# How a nanobody meets a DUF4160 protein, mutation by mutation

The target is a DUF4160 domain-containing protein from Sulfobacillus thermosulfidooxidans, and the binder is a nanobody. Both chains are numbered straight through from their first residue.

Target: MPKIAEWGRIRIYMYYPPKEHPPCHIHIKGIGCEVSVDFLGNILKGISICFSTSEWKNVMNWINNHQKELQENCTRAQNHRNLNSIPYP

Starting nanobody: DVQLVESGGGLVQAGGSLGLSCAASGTTITRAYMGWYRQAPGKQREMVATSYPYGVTHYADSAKGRFTISRDNAKNTVYLQMNSLKPEDTAVYYCNYQVGLPGYGSDSYWGQGTQVTVSS

Computed backbone of the complex, before any changes:
């Protein structure tokens, strides 16, 4: 599962999809925490309380700031291509 | 008020083609996640195709290779070109508009739908 960003204790991953077709989403991992979200910030799996309020807000702002790069990576993942790292902030 | 108006539905023979349009008003589609969904009698509404603001498209397996979603931001309109139509494609087709900011929620709006009927 490729890591596409990291900062502090946060690690963000994007799956190469199986042949079945979930919408574009990412996995946000921390110490003992994992939440998956779509690019609008809707939680698909997990609970955001696992992260601090400021950590969660920083992830949400990062998603908003990198919509183009996230969507480009989703296209690359759908085509089984290498994913690009996305900077913080 | 956001409004979505679908058009282009009708009756077509199997193997034929139809182009659907969805004109949006009260907002712009430039930053929106636009989608086409369909609902056949007695079935749940299902995604057919989605267009993301920066060019991602996603298709249901039943639509891949036959259907193409596109958008024209200048005309504030999203399209669904449907080729090689099958009787199983018979449904009411709905346009969907979804927008929001991560962490602040999203809004979703639906059109009234346009009927597509594919005869054998």
């Amino acid at each position: 599962m490729p890591k596409i960003a990291e900062w502090g204790r946060i690690r963000i991953y994007m799956y190469y999809p199986p042949k079945e077709h979930p919408p574009c989403h990412i996995h946000i991992k921390g110490i003992g925490c994992e939440v998956s979200v779509d690019f609008l910030g809707n939680i698909l799996k997990g609970i955001s309380i696992c992260f601090s309020t400021s950590e969660w807000k920083n992830v949400m702002n990062w998603i908003n700031n990198h919509q183009k790069e996230l969507q480009e990576n989703c296209t690359r993942a759908q085509n089984h291509r290498n994913l690009n790292s996305i900077p913080y902030p | 008020d956001v409004q979505l108006v679908e058009s282009g539905g009708g009756l077509v023979q199997a193997g034929g083609s139809l182009g659907l349009s969805c004109a949006a008003s009260g907002t712009t589609i430039t930053r929106a996640y636009m989608g086409w969904y369909r609902q056949a009698p007695g079935k749940q509404r299902e995604m057919v195709a989605t267009s993301y603001p920066y060019g991602v498209t996603h298709y249901a397996d039943s639509a891949k290779g036959r259907f193409t979603i596109s958008r024209d931001n200048a005309k504030n309109t999203v399209y669904l070109q449907m080729n090689s139509l099958k009787p199983e494609d018979t449904a009411v087709y709905y346009c969907n508009y979804q927008v929001g900011l991560p962490g602040y929620g999203s809004d979703s709006y639906w059109g009234q739908g346009t009927q597509v009927t594919v005869s054998s």

Every structure and every effect on binding below comes from computation; none of it was measured at the bench.

## CDR2 beside C24 and Q71

Think of P53H+V56Q as a large predicted downgrade to binding. In the starting design, binder V56 in CDR2 sits against the target's C24 and Q71, while P53 only just reaches Q71. The mutant gives no trustworthy placement for either new side chain, so there are no new contacts to read. One plausible problem is the polar glutamine taking over from a greasy valine next to C24. The starting design remains the working design.

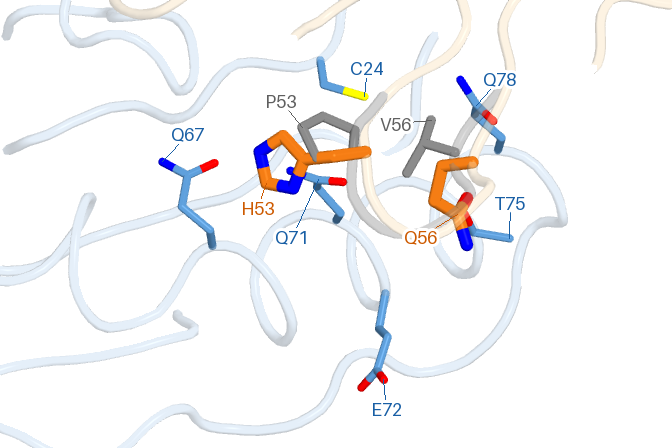
P53H and V56Q laid onto the earlier design's pose, old side chains gray and new ones orange, with target residues C24, Q71 and Q78 among those in blue. Throughout, dashed lines are the polar contacts of just the one model drawn; only those that persist from model to model count as bonds in the text.

All told, the P53R+G55P variant is predicted to bind the target far more weakly. Both residues are in CDR2, near target Q71 but with little contact to it. Again the modelled pose of the mutant is too uncertain to interpret. Glycine allows backbone shapes that proline can't adopt, so G55P may disturb the loop, but P53R came along with it and could share the blame. The working design doesn't change.

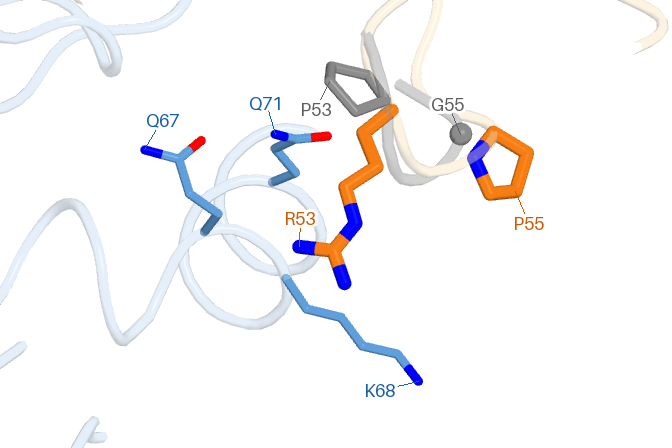
P53R and G55P laid onto the earlier design's pose, with target residues Q67, K68 and Q71.

Y33R+P53A / the target: strongly unfavorable, as predicted. Y33, in CDR1, rests on target L40 and hydrogen-bonds to Q67 and Q71. P53 is the marginal CDR2 neighbor of Q71. Neither replacement gets a dependable position in the model. My guess is that a charged arginine is a poor substitute for an aromatic ring against L40, though the pair doesn't isolate it. The mutant is dropped.

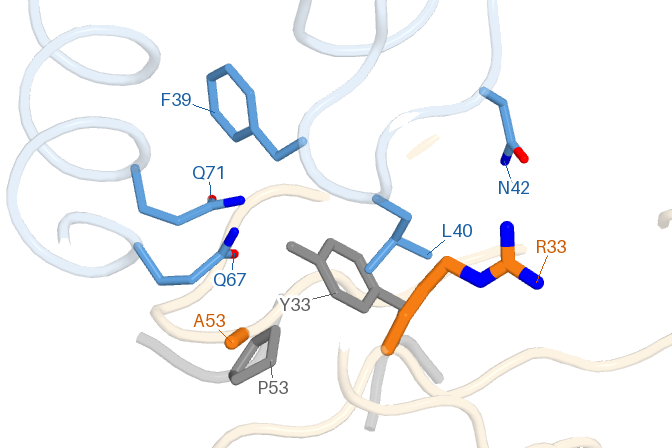
Y33R and P53A, with target residues L40, Q67 and Q71 among those drawn.

## CDR2 and the tip of CDR3

The predicted affinity conferred by V56P+P102R exceeds that of the working design. In CDR2, P56 keeps the contact with target C24 and now reaches C74 and Q78 as well, in exchange for V56's contact with Q71. In CDR3, P102 had been lying against L40, M60, I63 and N64; R102 gives that up for a backbone-to-backbone hydrogen bond with L40. Around them, P53 now rests on Q71, the backbone of G55 hydrogen-bonds to Q71, and H58 hydrogen-bonds to Q78, while Y54 lets go of Q67. A compact, nonpolar proline plausibly suits the C24/C74 patch, but the two mutations weren't separated. This mutant becomes the working design.

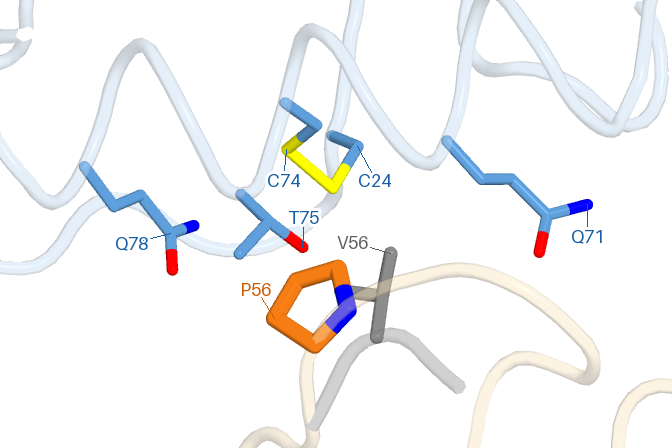
V56P, with target residues C24, Q71, C74, T75 and Q78.

Binding to the target after Y52Q+H58I: much reduced, tentatively, according to the prediction. In CDR2, Y52 lies against target C24 and Q71, and its side chain hydrogen-bonds to the backbone of C24. H58 sits on P22 and P23 and hydrogen-bonds to Q78. The model can't place Q52 or I58 with confidence. Glutamine has no aromatic ring and isoleucine's side chain can't hydrogen-bond, so either swap might hurt. The working design stays put.

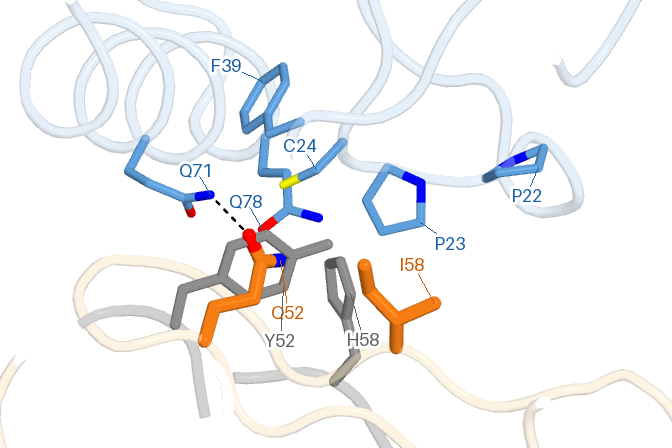
Y52Q and H58I, with target residues P22, P23, C24 and Q78 among those drawn.

Think of R102K+Y104W as a predicted upgrade to binding. Both positions are in CDR3. K102 preserves the backbone pairing with target L40 and the positive charge. At 104, the tyrosine touched only M60; the tryptophan covers K57, M60, N61 and N64 and hydrogen-bonds to N61. The larger aromatic surface is the likelier contributor, though that remains an inference from a paired change. Both mutations carry forward.

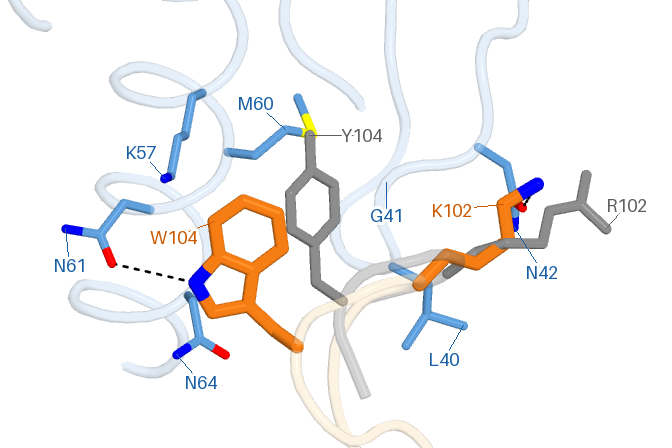
R102K and Y104W, with target residues L40, N42, K57, M60, N61 and N64 among those drawn.

All told, the P53L+L101Y variant is predicted to bind the target far more weakly. P53 rests on target Q71, and L101 in CDR3 is nestled among L40, G41, M60, I63 and N64. No reliable pose emerges for the mutant. Tyrosine is bulkier than leucine and brings a polar hydroxyl, which may fit badly among L40, M60 and I63. P53L is an equally open suspect. The working design is kept.

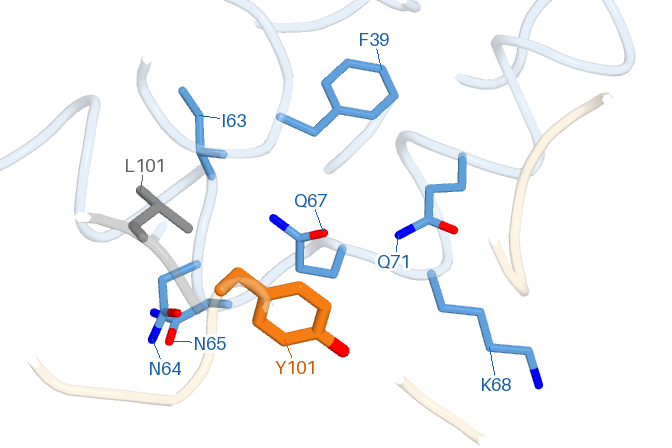
L101Y laid onto the earlier design's pose, with target residues I63, N64 and Q67 among those drawn.

## CDR1 and CDR3 around L40, M60 and N61

Y33V+W104F / the target: unfavorable, by prediction. V33 still touches target L40 but can't make the hydrogen bonds Y33 had with Q67 and Q71. F104 keeps M60 and gives up K57, N61 and N64, along with the hydrogen bond to N61. P56 picks up T75, which evidently doesn't compensate. Both swaps remove polar side-chain groups, and the result can't be pinned on either one. The mutant is set aside.

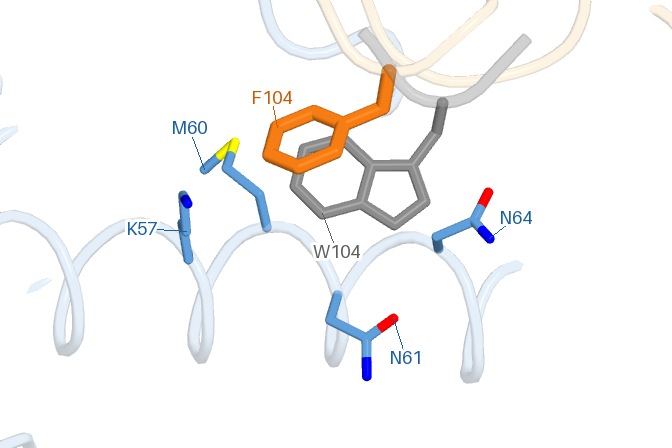
W104F, with target residues K57, M60, N61 and N64.

The predicted affinity conferred by Y52Q+P56L trails that of the working design by a wide margin. These CDR2 neighbors share target C24: Y52 through contact and a hydrogen bond to its backbone, P56 through contact that extends to C74 and Q78. The mutant's interface can't be modelled reliably. Losing the aromatic ring at 52 is again a reasonable suspect; leucine is nonpolar like proline, but larger and more flexible. Neither mutation is retained.

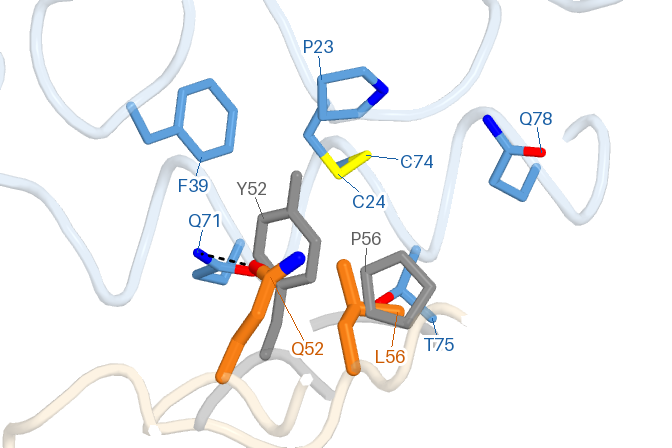
Y52Q and P56L, with target residues C24, Q71, C74 and Q78 among those drawn.

Binding to the target after L101Y+K102Q: much reduced, tentatively, in the model. This time the new contacts are readable. Y101 holds on to target G41, M60 and N64, and its backbone hydrogen-bonds to N64, but it loses L40 and I63. Q102 loses the backbone pairing with L40 and has only a marginal approach to N64. W104, though unmutated, loses its hydrogen bond to N61. Tyrosine's extra bulk may push this part of CDR3 out of place. The working design carries on as before.

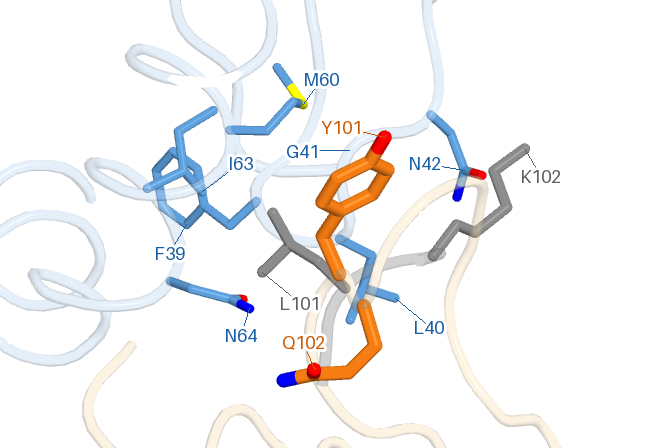
L101Y and K102Q, with target residues L40, G41, M60, I63 and N64 among those drawn.

Think of P56S+L101Y as a large predicted downgrade to binding. P56 serves the C24, C74 and Q78 side of the target, and L101 the L40, M60 and I63 side. With both changed, the model has no firm answer for where they go. Serine is small and polar, so it offers less nonpolar surface than proline, and Y101 has the same size problem as before. The share of each is unknown, and both are discarded.

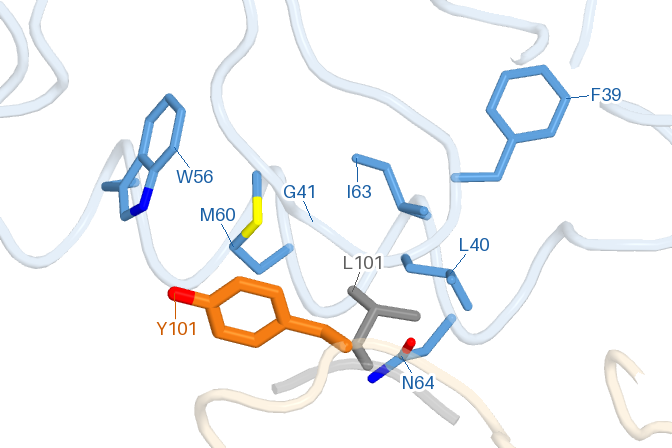
L101Y, with target residues L40, G41, M60, I63 and N64 among those drawn.

All told, the Y33R+W104Y variant is predicted to bind the target far more weakly. Y33 contributes contact with target L40 and hydrogen bonds to Q67 and Q71; W104 covers K57, M60, N61 and N64 and hydrogen-bonds to N61. The mutant's placement is unclear at both sites. Arginine's charge against L40 is a plausible liability, while tyrosine at least remains aromatic. The working design survives unchanged.

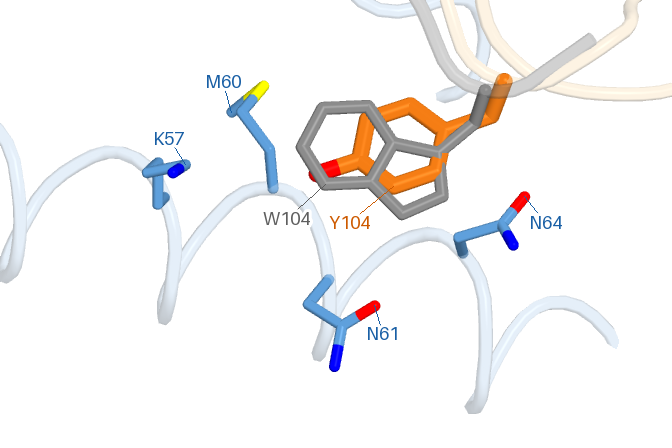
W104Y, with target residues K57, M60, N61 and N64.

## From the C24 backbone to the P23 edge

Y52F+L101I / the target: unfavorable, as computed. F52 lacks tyrosine's hydroxyl, and the hydrogen bond to the backbone of target C24 disappears; the ring now leans on F39, L40 and Q71. I101 retains L40, G41, M60 and I63, swapping its contact with N64 for a backbone hydrogen bond. Elsewhere, Y33 loses its hydrogen bonds to Q67 and Q71, and W104 loses its own to N61, while P56 gains T75. The missing hydroxyl is a sensible partial explanation. The mutant goes no further.

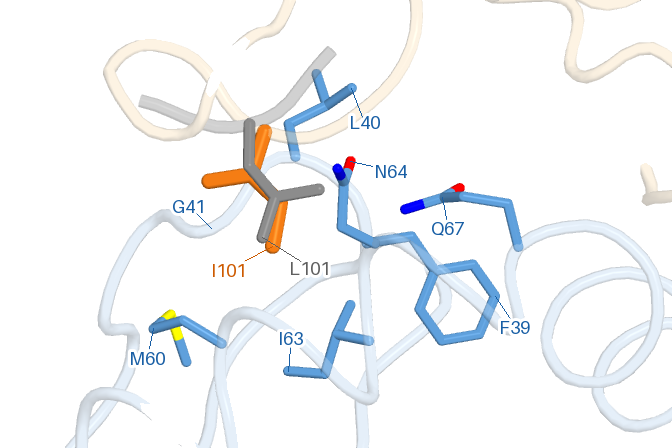
L101I, with target residues L40, G41, M60, I63 and N64 among those drawn.

The predicted affinity conferred by G55T+H58Y trails that of the working design by a wide margin. The backbone of G55 hydrogen-bonds to target Q71, and H58 touches P22, P23 and C24 while hydrogen-bonding to Q78. No confident arrangement is available for T55 or Y58. Threonine is less flexible than glycine, which may matter in this turn, but H58Y isn't cleared. Both are left out.

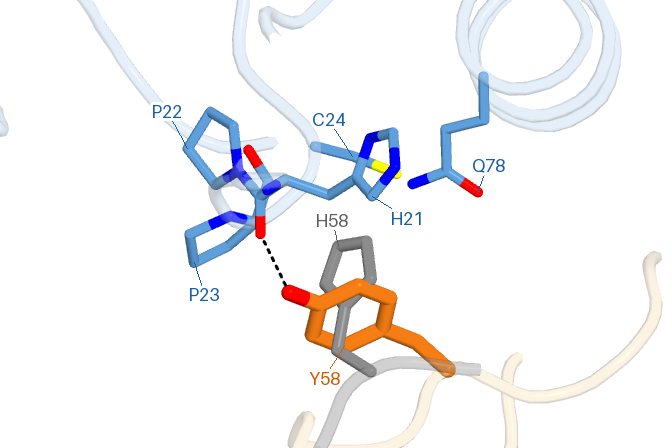
H58Y, with target residues H21, P22, P23, C24 and Q78.

Binding to the target after Y33Q+H58F: improved, tentatively, by prediction. Q33 still touches target L40 but no longer hydrogen-bonds to Q67 or Q71. F58 gives up P22 and the hydrogen bond to Q78, yet it lies against H21, P23, C24 and Q78. P56 also reaches T75. A nonpolar aromatic ring seems a good match for P23 and C24, although the gain belongs to the pair. This mutant is the new working design.

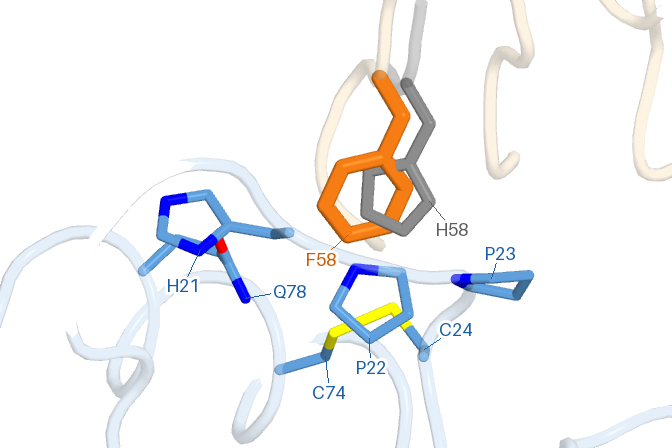
H58F, with target residues H21, P23, C24 and Q78 among those drawn.

Think of P56I+W104F as a large predicted downgrade to binding. Locally, little looks wrong: I56 keeps target C24, C74, T75 and Q78 and adds P23, and F104 keeps M60, N61 and N64, losing only the hydrogen bond to N61. The damage shows next door. Y52 trades its hydrogen bond to the C24 backbone and its contact with Q71 for P23, and Y54 drops K68. Isoleucine's different shape may have shifted the loop. The working design holds.

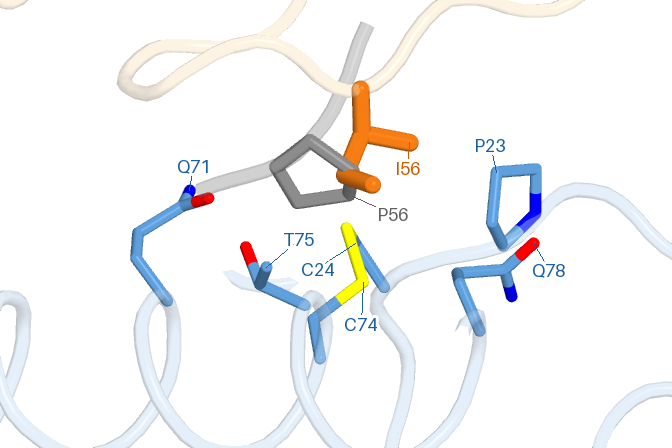
P56I, with target residues P23, C24, C74, T75 and Q78 among those drawn.

## CDR3 residue 104 and the CDR2 turn

All told, the W104Y+D107E variant is predicted to bind the target about as well as the working design. Y104 keeps target M60 and N61 but loses N64 and the hydrogen bond to N61. Residue 107 has no steady target contact before or after, and glutamate preserves aspartate's charge. F58 also lets go of H21. The contacts alone would suggest a loss, so they don't explain the tie. With no gain, the mutant isn't carried forward.

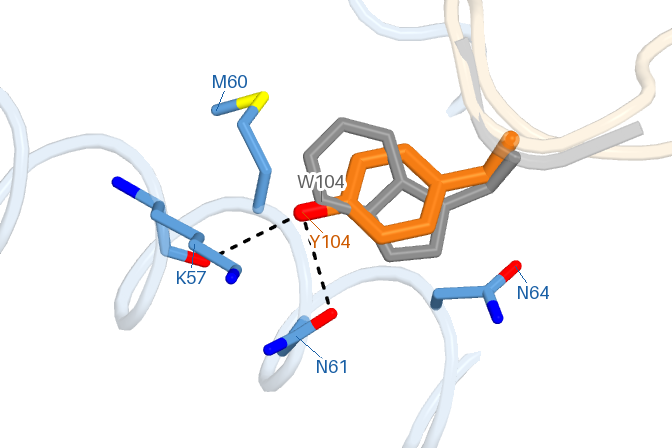
W104Y, with target residues K57, M60, N61 and N64.

P53A+P56V / the target: strongly unfavorable, by prediction. A53 exchanges its side-chain contact with target Q71 for a backbone hydrogen bond. V56 holds C24 and C74 and gains Q71, but loses T75 and Q78. Y52 gains F39 and Y54 gains Q67, while F58 loses H21 and L101 loses G41. Replacing two rigid prolines may loosen the loop, though the contacts don't account for so large a drop. The working design stands.

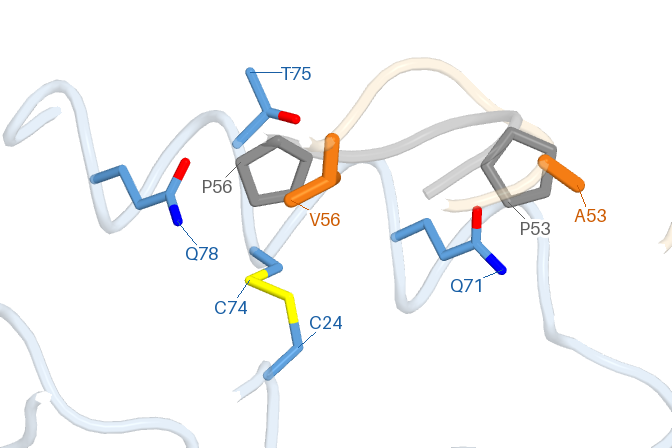
P53A and P56V, with target residues C24, Q71, C74, T75 and Q78.

## The whole interface

The best design overall is therefore the Y33Q+H58F mutant, which also carries V56P, R102K and Y104W from earlier rounds. It is predicted to bind far better than the starting nanobody.

Final nanobody: DVQLVESGGGLVQAGGSLGLSCAASGTTITRAQMGWYRQAPGKQREMVATSYPYGPTFYADSAKGRFTISRDNAKNTVYLQMNSLKPEDTAVYYCNYQVGLKGWGSDSYWGQGTQVTVSS

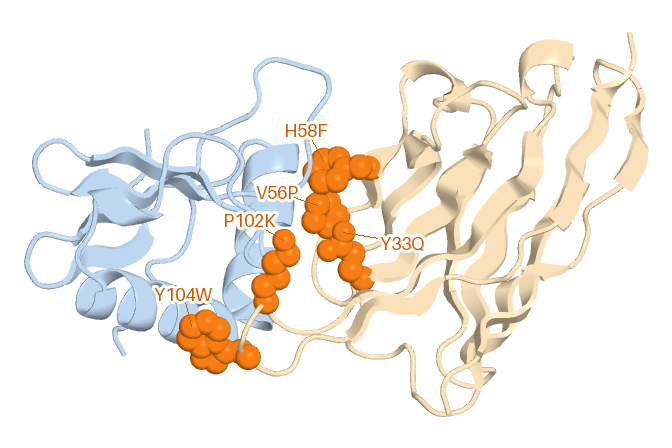
The whole final complex, target pale blue and binder pale orange, with side chains that differ from the start shown as orange spheres.

## What this target wants from a binder

The predictions favor a CDR2 that fits closely around target C24, C74 and Q71. Keep Y52: glutamine and phenylalanine both came with losses, and its ring and hydroxyl both have work to do. Keep proline at 56, where polar and other nonpolar side chains all fared worse, always with a partner mutation. P53 and G55 also look best left alone, with the same caveat. At 58, phenylalanine is favored against P23 and C24; isoleucine and tyrosine came with large losses.

In CDR3, L101 should stay a leucine among L40, M60 and I63. Tyrosine repeatedly accompanied large losses, and isoleucine a smaller one. Lysine at 102 pairs with the L40 backbone and, in the final model, also hydrogen-bonds to N42. An aromatic residue belongs at 104 over M60 and N61: tryptophan is the safest choice, tyrosine gave mixed results, and phenylalanine appeared only in weaker mutants.

CDR1 residue 33 needs to touch L40 without carrying a charge. Glutamine works there in the best design, so tyrosine's hydrogen bonds don't seem essential, while arginine is best avoided. In the framework, K64 forms a salt bridge with target E20 and is worth keeping. D61 puts a like charge near E20, a possible weak spot that remains untested.